# Side-chain swaps in a minibinder against bleomycin resistance protein

The target was the bleomycin resistance protein from Actinomycetes.

Target sequence: MRRARTGETERHQGPDRTLPPRDAVRSGRTHRPPPEERVSAAPGPVVFERVAPVVPVRDLAAALARYGRLGFTTEPYEDGSRYGFVSRGAVELHLTEWAEHDPLRTGAVVYLYVSDADAVHAEWAAADPPGRLTGPADTPYGLREFGYVDPDGTLHRVGSPHSSSAAAAG

Starting binder sequence: NNMTVEELFDELLEMAEEADEYLDEGDKEAWKEVLEDIVELLEEYGRENPSDFIELFIVRVEVALLYGDVKVYDILKELIDKYR

Predicted starting complex, target first:
Amino acid sequence: MRRARTGETERHQGPDRTLPPRDAVRSGRTHRPPPEERVSAAPGPVVFERVAPVVPVRDLAAALARYGRLGFTTEPYEDGSRYGFVSRGAVELHLTEWAEHDPLRTGAVVYLYVSDADAVHAEWAAADPPGRLTGPADTPYGLREFGYVDPDGTLHRVGSPHSSSAAAAG
Amino acid sequence: NNMTVEELFDELLEMAEEADEYLDEGDKEAWKEVLEDIVELLEEYGRENPSDFIELFIVRVEVALLYGDVKVYDILKELIDKYR
């Protein structure tokens, strides 16, 4: 039972027309009750935990298959839904199916920080997904980066630290 | 090389019109070559003039290349008009 990774279990599916939530991965892990002299009025700090961009696609089944070829774990929200989830490591995207989505007019871009852009590029080149794969190349902002544009017009920029950026950090 | 953004836009639209004419004539090889030249021009401009819009323009042309028989003049003109 897959849930939104703001945290999750399976019985948390919203059955109505709103977009499905991804619950926080358990926020109440081992914390507790605090004993204390503290009066209840003081708010505690909030933590932003993660983000899952929602990317439009024309055909959810085709998009899920494409991300699967790229090594993502994929899951439609429910049978017949127009929504899906793709994840790999700490990276998560949501997909929303929109039949009138126009790949020639979208502005969808995501940046994926990975540990080794060359290794990911070689993997994705071998998988030969539909779309265009460019790079990899060194960038002036300290990353080794490549691009992948898929049939839905989404640009995936994929970057890892460049060896000269490690030297510049010294 | 040291072109202004308006000179870039004029050049892009001229090349797009040329590409669309090749497509109307059924010359997909020439159409593809012009679109690849458009990407090269955008990449060169972006190296000299970093800007957020260059990436979007490149993506549009890359998607057109992927689909293989797309007229691009109106697509690029719409982008240019939104930028202005």
């Amino acid at each position: 039972m897959r849930r939104a990774r703001t945290g999750e279990t399976e019985r948390h599916q919203g059955p109505d027309r709103t977009l499905p939530p991804r619950d926080a991965v358990r926020s109440g892990r081992t914390h507790r009750p605090p004993p204390e002299e503290r009066v209840s009025a003081a708010p505690g700090p909030v933590v932003f935990e993660r983000v899952a961009p929602v990317v439009p696609v024309r055909d959810l089944a085709a998009a899920l298959a494409r991300y699967g070829r790229l090594g993502f774990t994929t899951e439609p929200y429910e049978d017949g839904s127009r929504y899906g989830f793709v994840s790999r490591g700490a990276v998560e995207l949501h997909l929303t199916e929109w039949a009138e989505h126009d790949p020639l007019r979208t502005g969808a871009v995501v940046y994926l920080y990975v540990s080794d852009a060359d290794a990911v590029h070689a993997e994705w080149a071998a998988a030969d997904p539909p779309g265009r794969l460019t790079g990899p190349a060194d960038t002036p902002y300290g990353l080794r980066e490549f691009g992948y544009v898929d049939p839905d017009g989404t640009l995936h920029r994929v970057g890892s630290p460049h060896s000269s950026s490690a030297a510049a950090a010294g | 090389n040291n072109m202004t953004v308006e000179e870039l836009f004029d050049e892009l639209l001229e090349m797009a019109e040329e590409a669309d004419e090749y497509l109307d004539e059924g010359d997909k090889e020439a159409w593809k070559e012009v679109l690849e030249d458009i990407v090269e021009l955008l990449e060169e401009y972006g190296r000299e003039n970093p800007s957020d819009f260059i990436e979007l323009f490149i993506v549009r042309v890359e998607v057109a290349l992927l689909y293989g028989d797309v007229k691009v003049y109106d697509i690029l003109k719409e982008l240019i008009d939104k930028y202005r």

All structures and effects on binding were computed rather than measured.

## Variant 1

In p.Leu56Tyr + p.Glu78Gln, the binder gave up a helix 3 leucine that grazed target Thr106 and a helix 4 glutamate that formed a salt bridge with target Arg105. The variant was predicted to bind worse than the starting design. Its placement was uncertain, although neutralizing the bridge was a plausible cost.

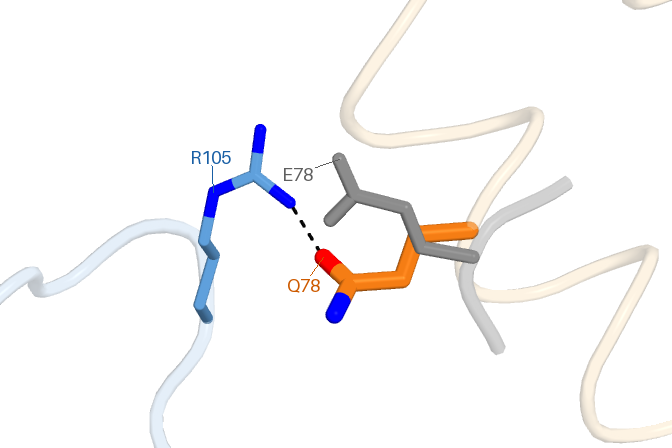
The p.Glu78Gln swap beside target Arg105, with the old side chain gray, the new one orange and the target blue. Here and below, any dashes link polar atoms that lie close in one sampled model; a bond that most other predictions lack is treated as absent in the text.

## Variant 2

Before p.Glu62Lys + p.Val70Glu, binder Glu62 in helix 3 paired with target Arg132, and loop residue Val70 rested on target Leu104. The swaps were predicted to be strongly deleterious. No reliable complex emerged; lysine may have repelled the arginine, while glutamate would have suited leucine poorly.

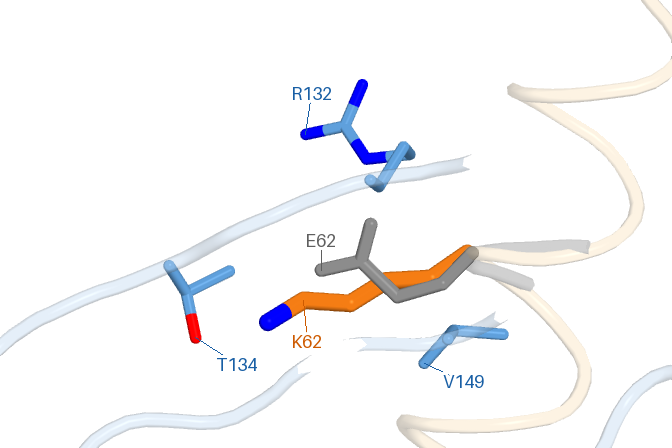
The p.Glu62Lys swap, overlaid on the earlier pose, with target Arg132, Thr134 and Val149.

## Variant 3

Both swaps in p.Arg60Tyr + p.Ala64Ile lay in helix 3. Binder Arg60 had lain along target Leu104, Arg105 and Thr106, hydrogen-bonding to their backbone, while Ala64 only brushed that leucine. Affinity was expected to fall sharply. The geometry was unresolved, but tyrosine probably could not replace arginine's several hydrogen-bond donors.

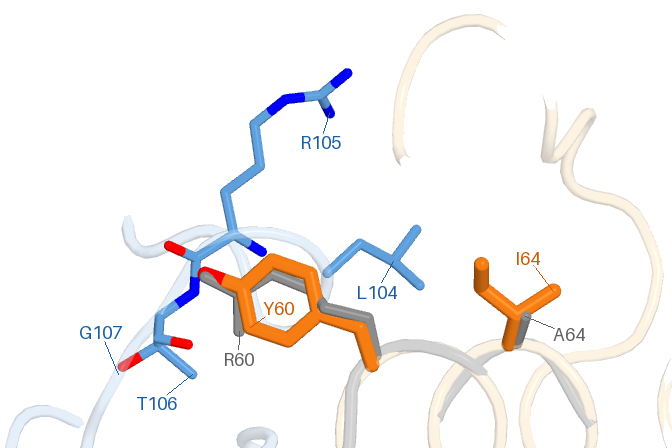
The p.Arg60Tyr + p.Ala64Ile swaps, overlaid on the earlier pose, with target Leu104 to Gly107.

## Variant 4

In helix 4, p.Ile75Gln + p.Glu78Met replaced a hydrophobic partner of target Leu104 and the acidic partner of target Arg105. This variant was far inferior by the score and could not be placed reliably. Either loss of complementary chemistry might have been responsible.

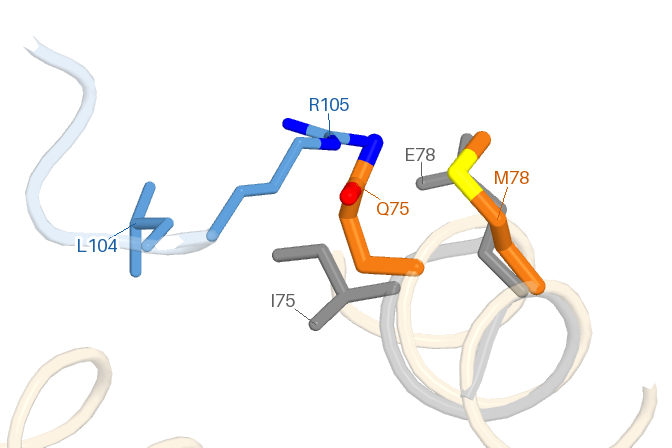
The p.Ile75Gln + p.Glu78Met swaps, overlaid on the earlier pose, with target Leu104 and Arg105.

## Variant 5

The pair p.Val63Ala + p.Glu78Asp shortened a helix 3 valine seated against target Pro103 and Leu104, along with the glutamate bridging to target Arg105. Much worse binding was predicted. The model was too uncertain to assign contacts, though the shorter side chains may have failed to reach their partners.

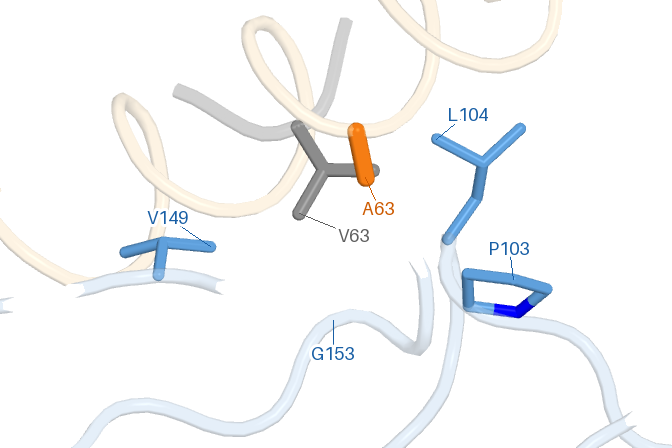
The p.Val63Ala swap with target Pro103, Leu104, Val149 and Gly153.

## Variant 6

With p.Asn49His + p.Leu66Ile, the changes fell on a loop residue lacking stable target contact and a helix 3 leucine touching target Gly131 and Pro151. The variant was predicted to bind better and became the running best.

Binder Ile66 kept both partners and added target Arg132 and Val149, while neighboring Tyr67 settled against target Pro151. Because binder His49 made no lasting contact, a closer fit of the β-branched isoleucine seemed the likelier explanation, although neither swap was tested alone.

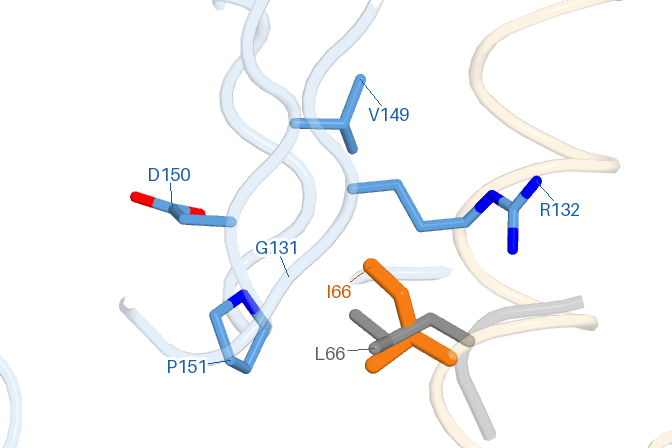
The p.Leu66Ile swap with target Gly131, Arg132, Val149 and Pro151.

## Variant 7

On this new background, p.Val59Ser + p.Val70Met replaced a helix 3 valine contacting target Val149 and Leu155 and the loop valine beside target Leu104. The combination was expected to reduce affinity greatly. No dependable structure resulted, but a small, polar serine would plausibly have left the hydrophobic patch poorly covered.

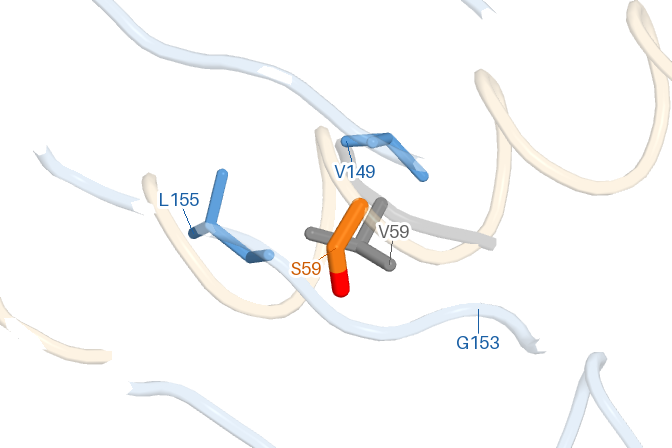
The p.Val59Ser swap with target Val149, Gly153 and Leu155.

## Variant 8

The swaps p.Arg60Gly + p.Glu78Met altered the arginine that held the target backbone from Leu104 to Thr106 and the glutamate paired with target Arg105. They were predicted to be highly deleterious. The binding mode was left undefined, perhaps because both polar attachments to this target loop were gone.

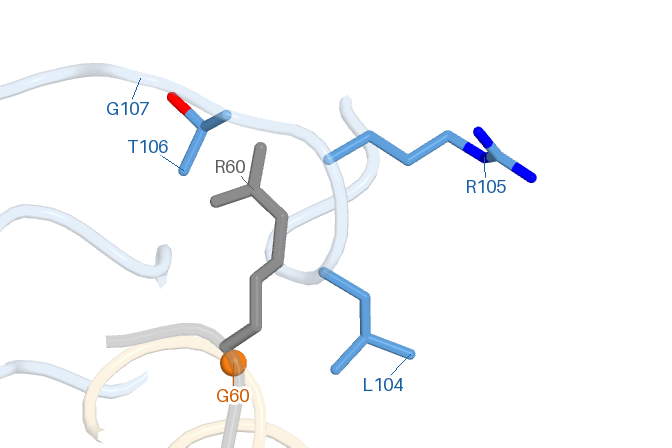
The p.Arg60Gly swap with target Leu104 to Gly107.

## Variant 9

Two helix 3 glutamates changed in p.Glu55Asp + p.Glu62Asn. The first had touched target Leu155 and bridged to Arg157; the second had touched target Val149 and bridged to Arg132. Far superior by the score, this variant became the running best.

Binder Asp55 preserved its predecessor's contacts and also reached target Val109, while Asn62 hydrogen-bonded to target Arg132. Helix 2 gained interactions too: Glu36 paired with target Arg132, and Glu43 bonded to target Thr134 and Arg157. Binder Val59 lost contact with target Val149, as did binder Ile75 with target Leu104. The shorter side chains may together have let the helix 2 acids approach the arginines.

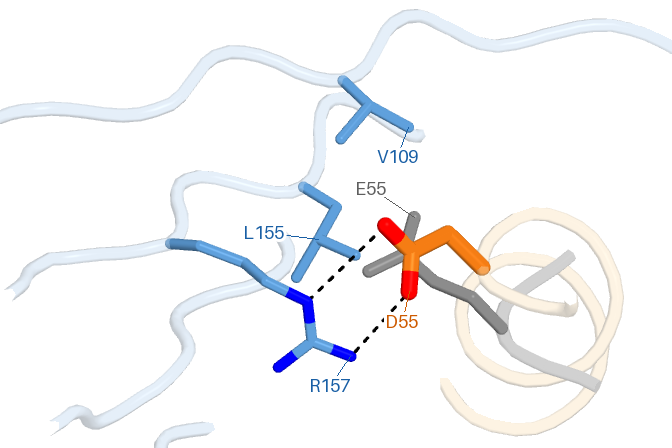
The p.Glu55Asp swap with target Val109, Leu155 and Arg157.

## Variant 10

Also in helix 3, p.Ile58Tyr + p.Asn62Ser replaced an isoleucine that skimmed target Arg157 and the asparagine bonded to target Arg132. The pair was predicted to be about neutral and was not retained. Binder Tyr58 hydrogen-bonded to target Thr134 and lay against Val149 and Leu155. However, binder Ser62 lost target Arg132, and binder Glu43 lost its salt bridge, so gains and losses may have cancelled.

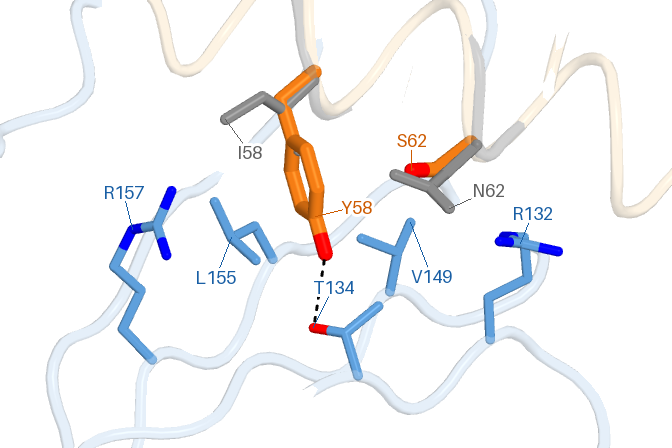
The p.Ile58Tyr + p.Asn62Ser swaps, with the old binder overlaid on the new pose, near target Arg132, Thr134, Val149 and Leu155.

## Variant 11

Before p.Arg47Lys + p.Val70Ser, the helix 2 arginine leaned on target Ala137 and the loop valine on target Leu104. The variant was predicted to bind much worse. The lysine merely grazed target Pro140, the serine scarcely reached Leu104, and binder Glu43 lost its bridge to target Arg157. Looser packing at both sites may have contributed.

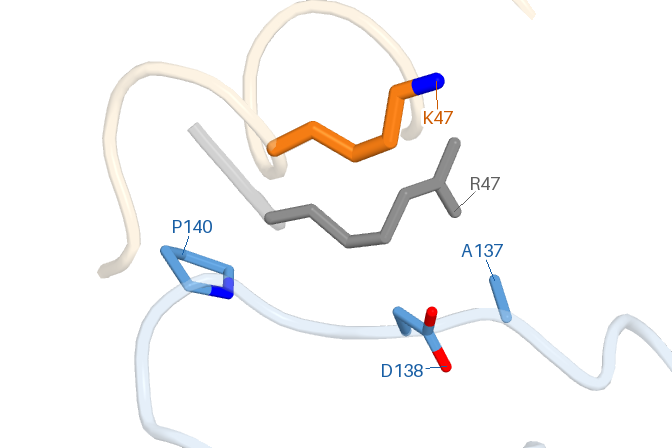
The p.Arg47Lys swap with target Ala137, Asp138 and Pro140.

## Variant 12

The swaps p.Lys28Glu + p.Ser51Gly + p.Asp52Tyr lay in helix 2, a loop and helix 3, respectively, at positions without persistent target contact. They were expected to enhance affinity, and all were carried forward. Of the new residues, only Tyr52 engaged the target, at Val109. Its ring may have extended the hydrophobic interface, although indirect effects of the other swaps could not be excluded.

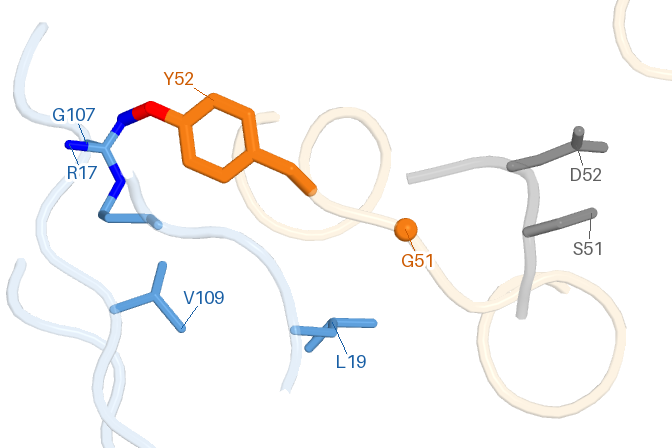
The p.Ser51Gly + p.Asp52Tyr swaps, with the old binder overlaid on the new pose, near target Arg17, Leu19, Gly107 and Val109.

## Variant 13

In p.Arg47Ser + p.Pro50Leu + p.Asp55Pro, the original arginine had contacted target Ala137, the loop proline target Tyr141, and the aspartate target Leu155 and Arg157. The result was far inferior to the running best by the score. Leucine maintained the Tyr141 contact, but the other replacements hardly met the target. Proline removed the aspartate's salt bridge and may also have strained helix 3.

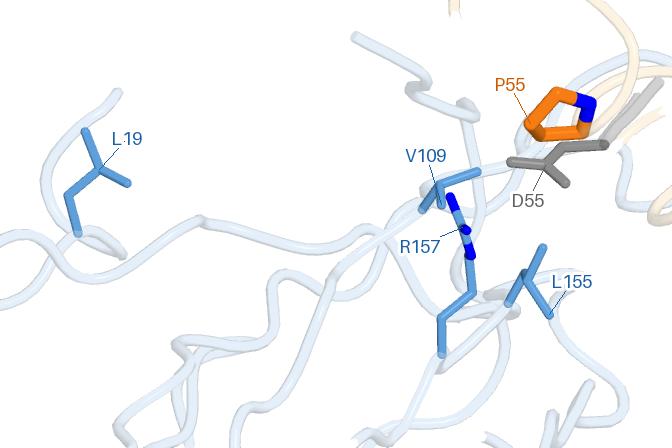
The p.Asp55Pro swap with target Val109, Leu155 and Arg157.

## Variant 14

Both helix 3 residues replaced in p.Asn62Tyr + p.Leu65Val had rested against target Arg132, the asparagine also hydrogen-bonding to it. A large reduction in affinity was predicted. The new residues still touched Arg132, and tyrosine added target Thr134, but the hydrogen bond disappeared. Since variant 10 had tolerated that loss, tyrosine's bulk or valine's lower helix propensity may also have mattered.

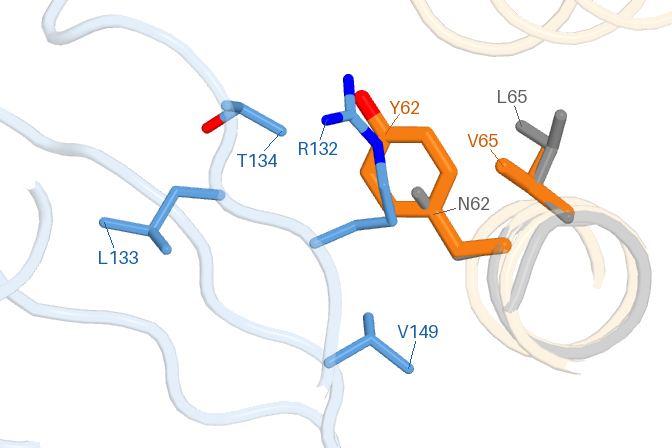
The p.Asn62Tyr + p.Leu65Val swaps with target Arg132, Thr134 and Val149.

## Variant 15

The helix 3 pair p.Asp55Trp + p.Leu56Asn exchanged the aspartate bridging to target Arg157 and a leucine lightly touching target Thr106 and Gly107. It was predicted to be strongly deleterious. Tryptophan lay against target Leu155 and Arg157, whereas asparagine found no regular partner. Added bulk apparently did not compensate for the missing charge pair.

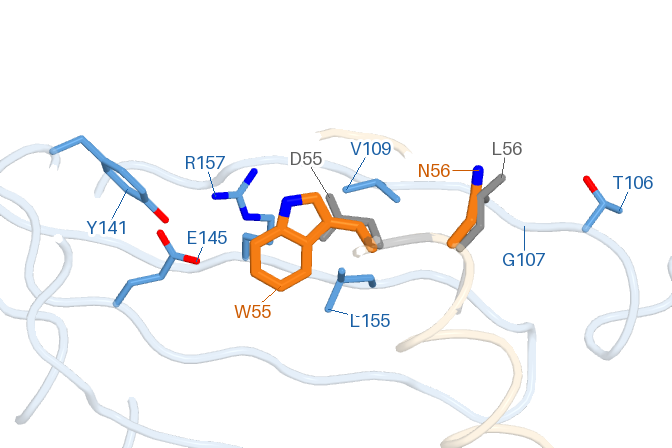
The p.Asp55Trp + p.Leu56Asn swaps with target Thr106, Gly107, Leu155 and Arg157.

## Variant 16

Before p.Glu43Asn + p.Ile66Phe, the helix 2 glutamate bonded to target Thr134 and Arg157, and the isoleucine sat among target Gly131, Arg132, Val149 and Pro151. The variant was predicted to bind worse. Asparagine lost both polar bonds, while phenylalanine gained target Pro130 at the expense of Arg132 and Val149. Either change could have explained the decline.

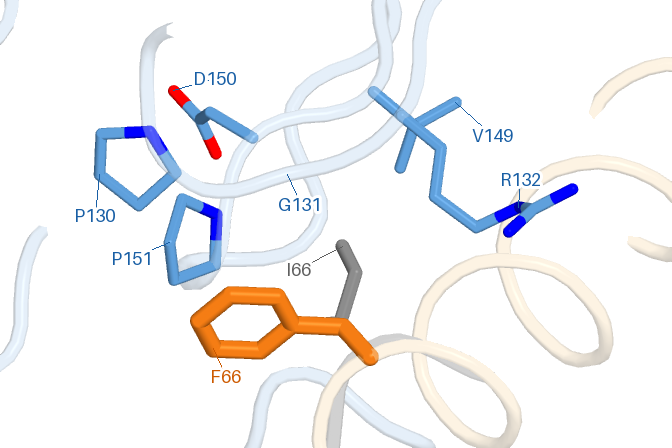
The p.Ile66Phe swap with target Pro130, Gly131, Arg132, Val149 and Pro151.

## Variant 17

The combination p.Glu43Asp + p.Asp55Gly + p.Leu65Gly altered both acidic partners of target Arg157 and the leucine lying on target Arg132. It was expected to reduce affinity severely. No trustworthy arrangement was obtained; weaker charge pairing and a helix 3 loosened by glycines were both possible causes.

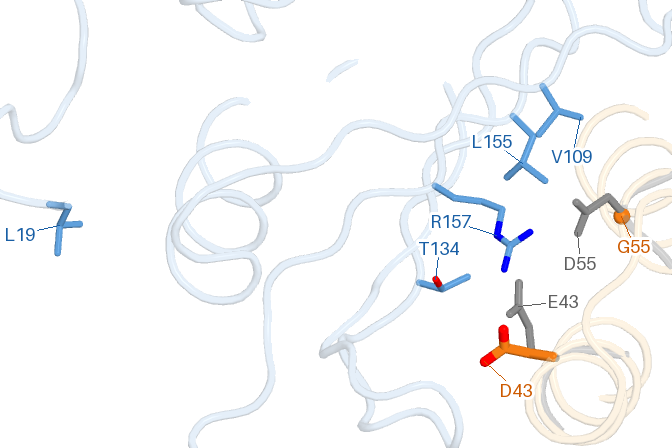
The p.Glu43Asp + p.Asp55Gly swaps with target Thr134, Leu155 and Arg157.

## Variant 18

In p.Pro50Glu + p.Tyr52Phe + p.Ile66Val, the outgoing proline had touched target Tyr141, the tyrosine target Val109, and the isoleucine the patch around target Val149 and Pro151. Predicted binding was much worse. Glutamate kept the Tyr141 contact, but phenylalanine left Val109 and only brushed target Tyr111, and valine no longer reached Val149. These small packing losses may have added up, as may greater loop flexibility without proline.

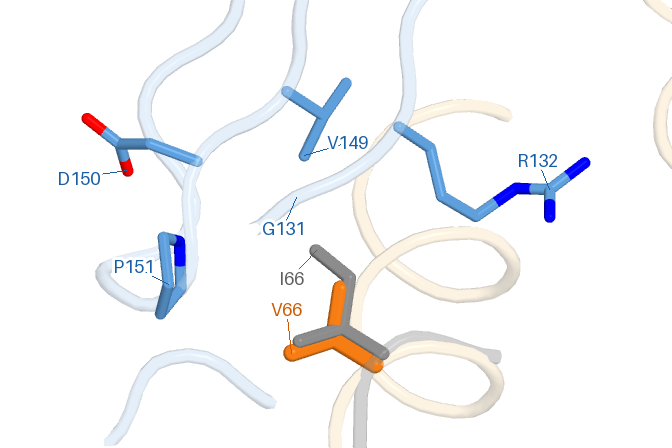
The p.Ile66Val swap with target Gly131, Arg132, Val149 and Pro151.

## The final design and the target's preferences

Variant 12 was the best overall, combining p.Lys28Glu + p.Asn49His + p.Ser51Gly + p.Asp52Tyr + p.Glu55Asp + p.Glu62Asn + p.Leu66Ile. It was predicted to bind far better than the starting design, through a confidently modelled interface.

Final binder sequence: NNMTVEELFDELLEMAEEADEYLDEGDEEAWKEVLEDIVELLEEYGREHPGYFIDLFIVRVNVALIYGDVKVYDILKELIDKYR

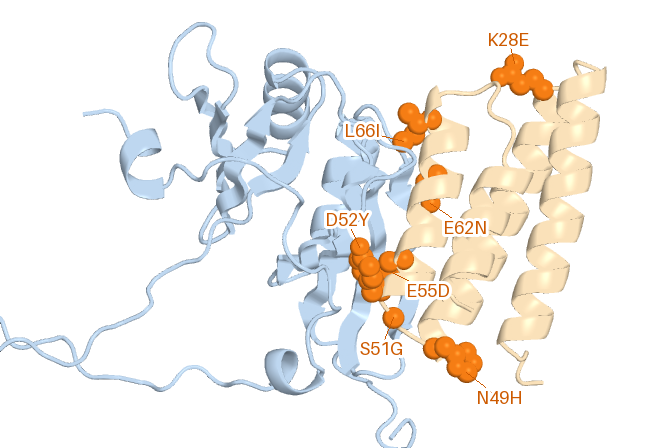
The final complex, with the target pale blue, the binder pale orange and side chains differing from the start as orange spheres.

The predictions favored a hydrophobic face on binder helix 3: Tyr52 against target Val109, Val59 against target Leu155, Val63 against target Pro103 and Leu104, and Ile66 and Tyr67 around target Pro151. Binder Arg47, Pro50, Leu65 and Ile75 supplied further packing.

Around this face, they favored acids opposite the target's arginines, with binder Glu43 and Asp55 at target Arg157, Glu36 at target Arg132, and Glu78 at target Arg105. They also favored arginine at binder position 60, bonding to the backbone of target Leu104, and a compact polar residue at position 62.

Because swaps always came in groups, each positional preference remained an inference. Within that limit, the predictions argued against removing the acids at binder positions 43, 55 and 78, replacing Arg60, placing lysine or a bulky ring at 62, and making the hydrophobic contacts smaller or more polar.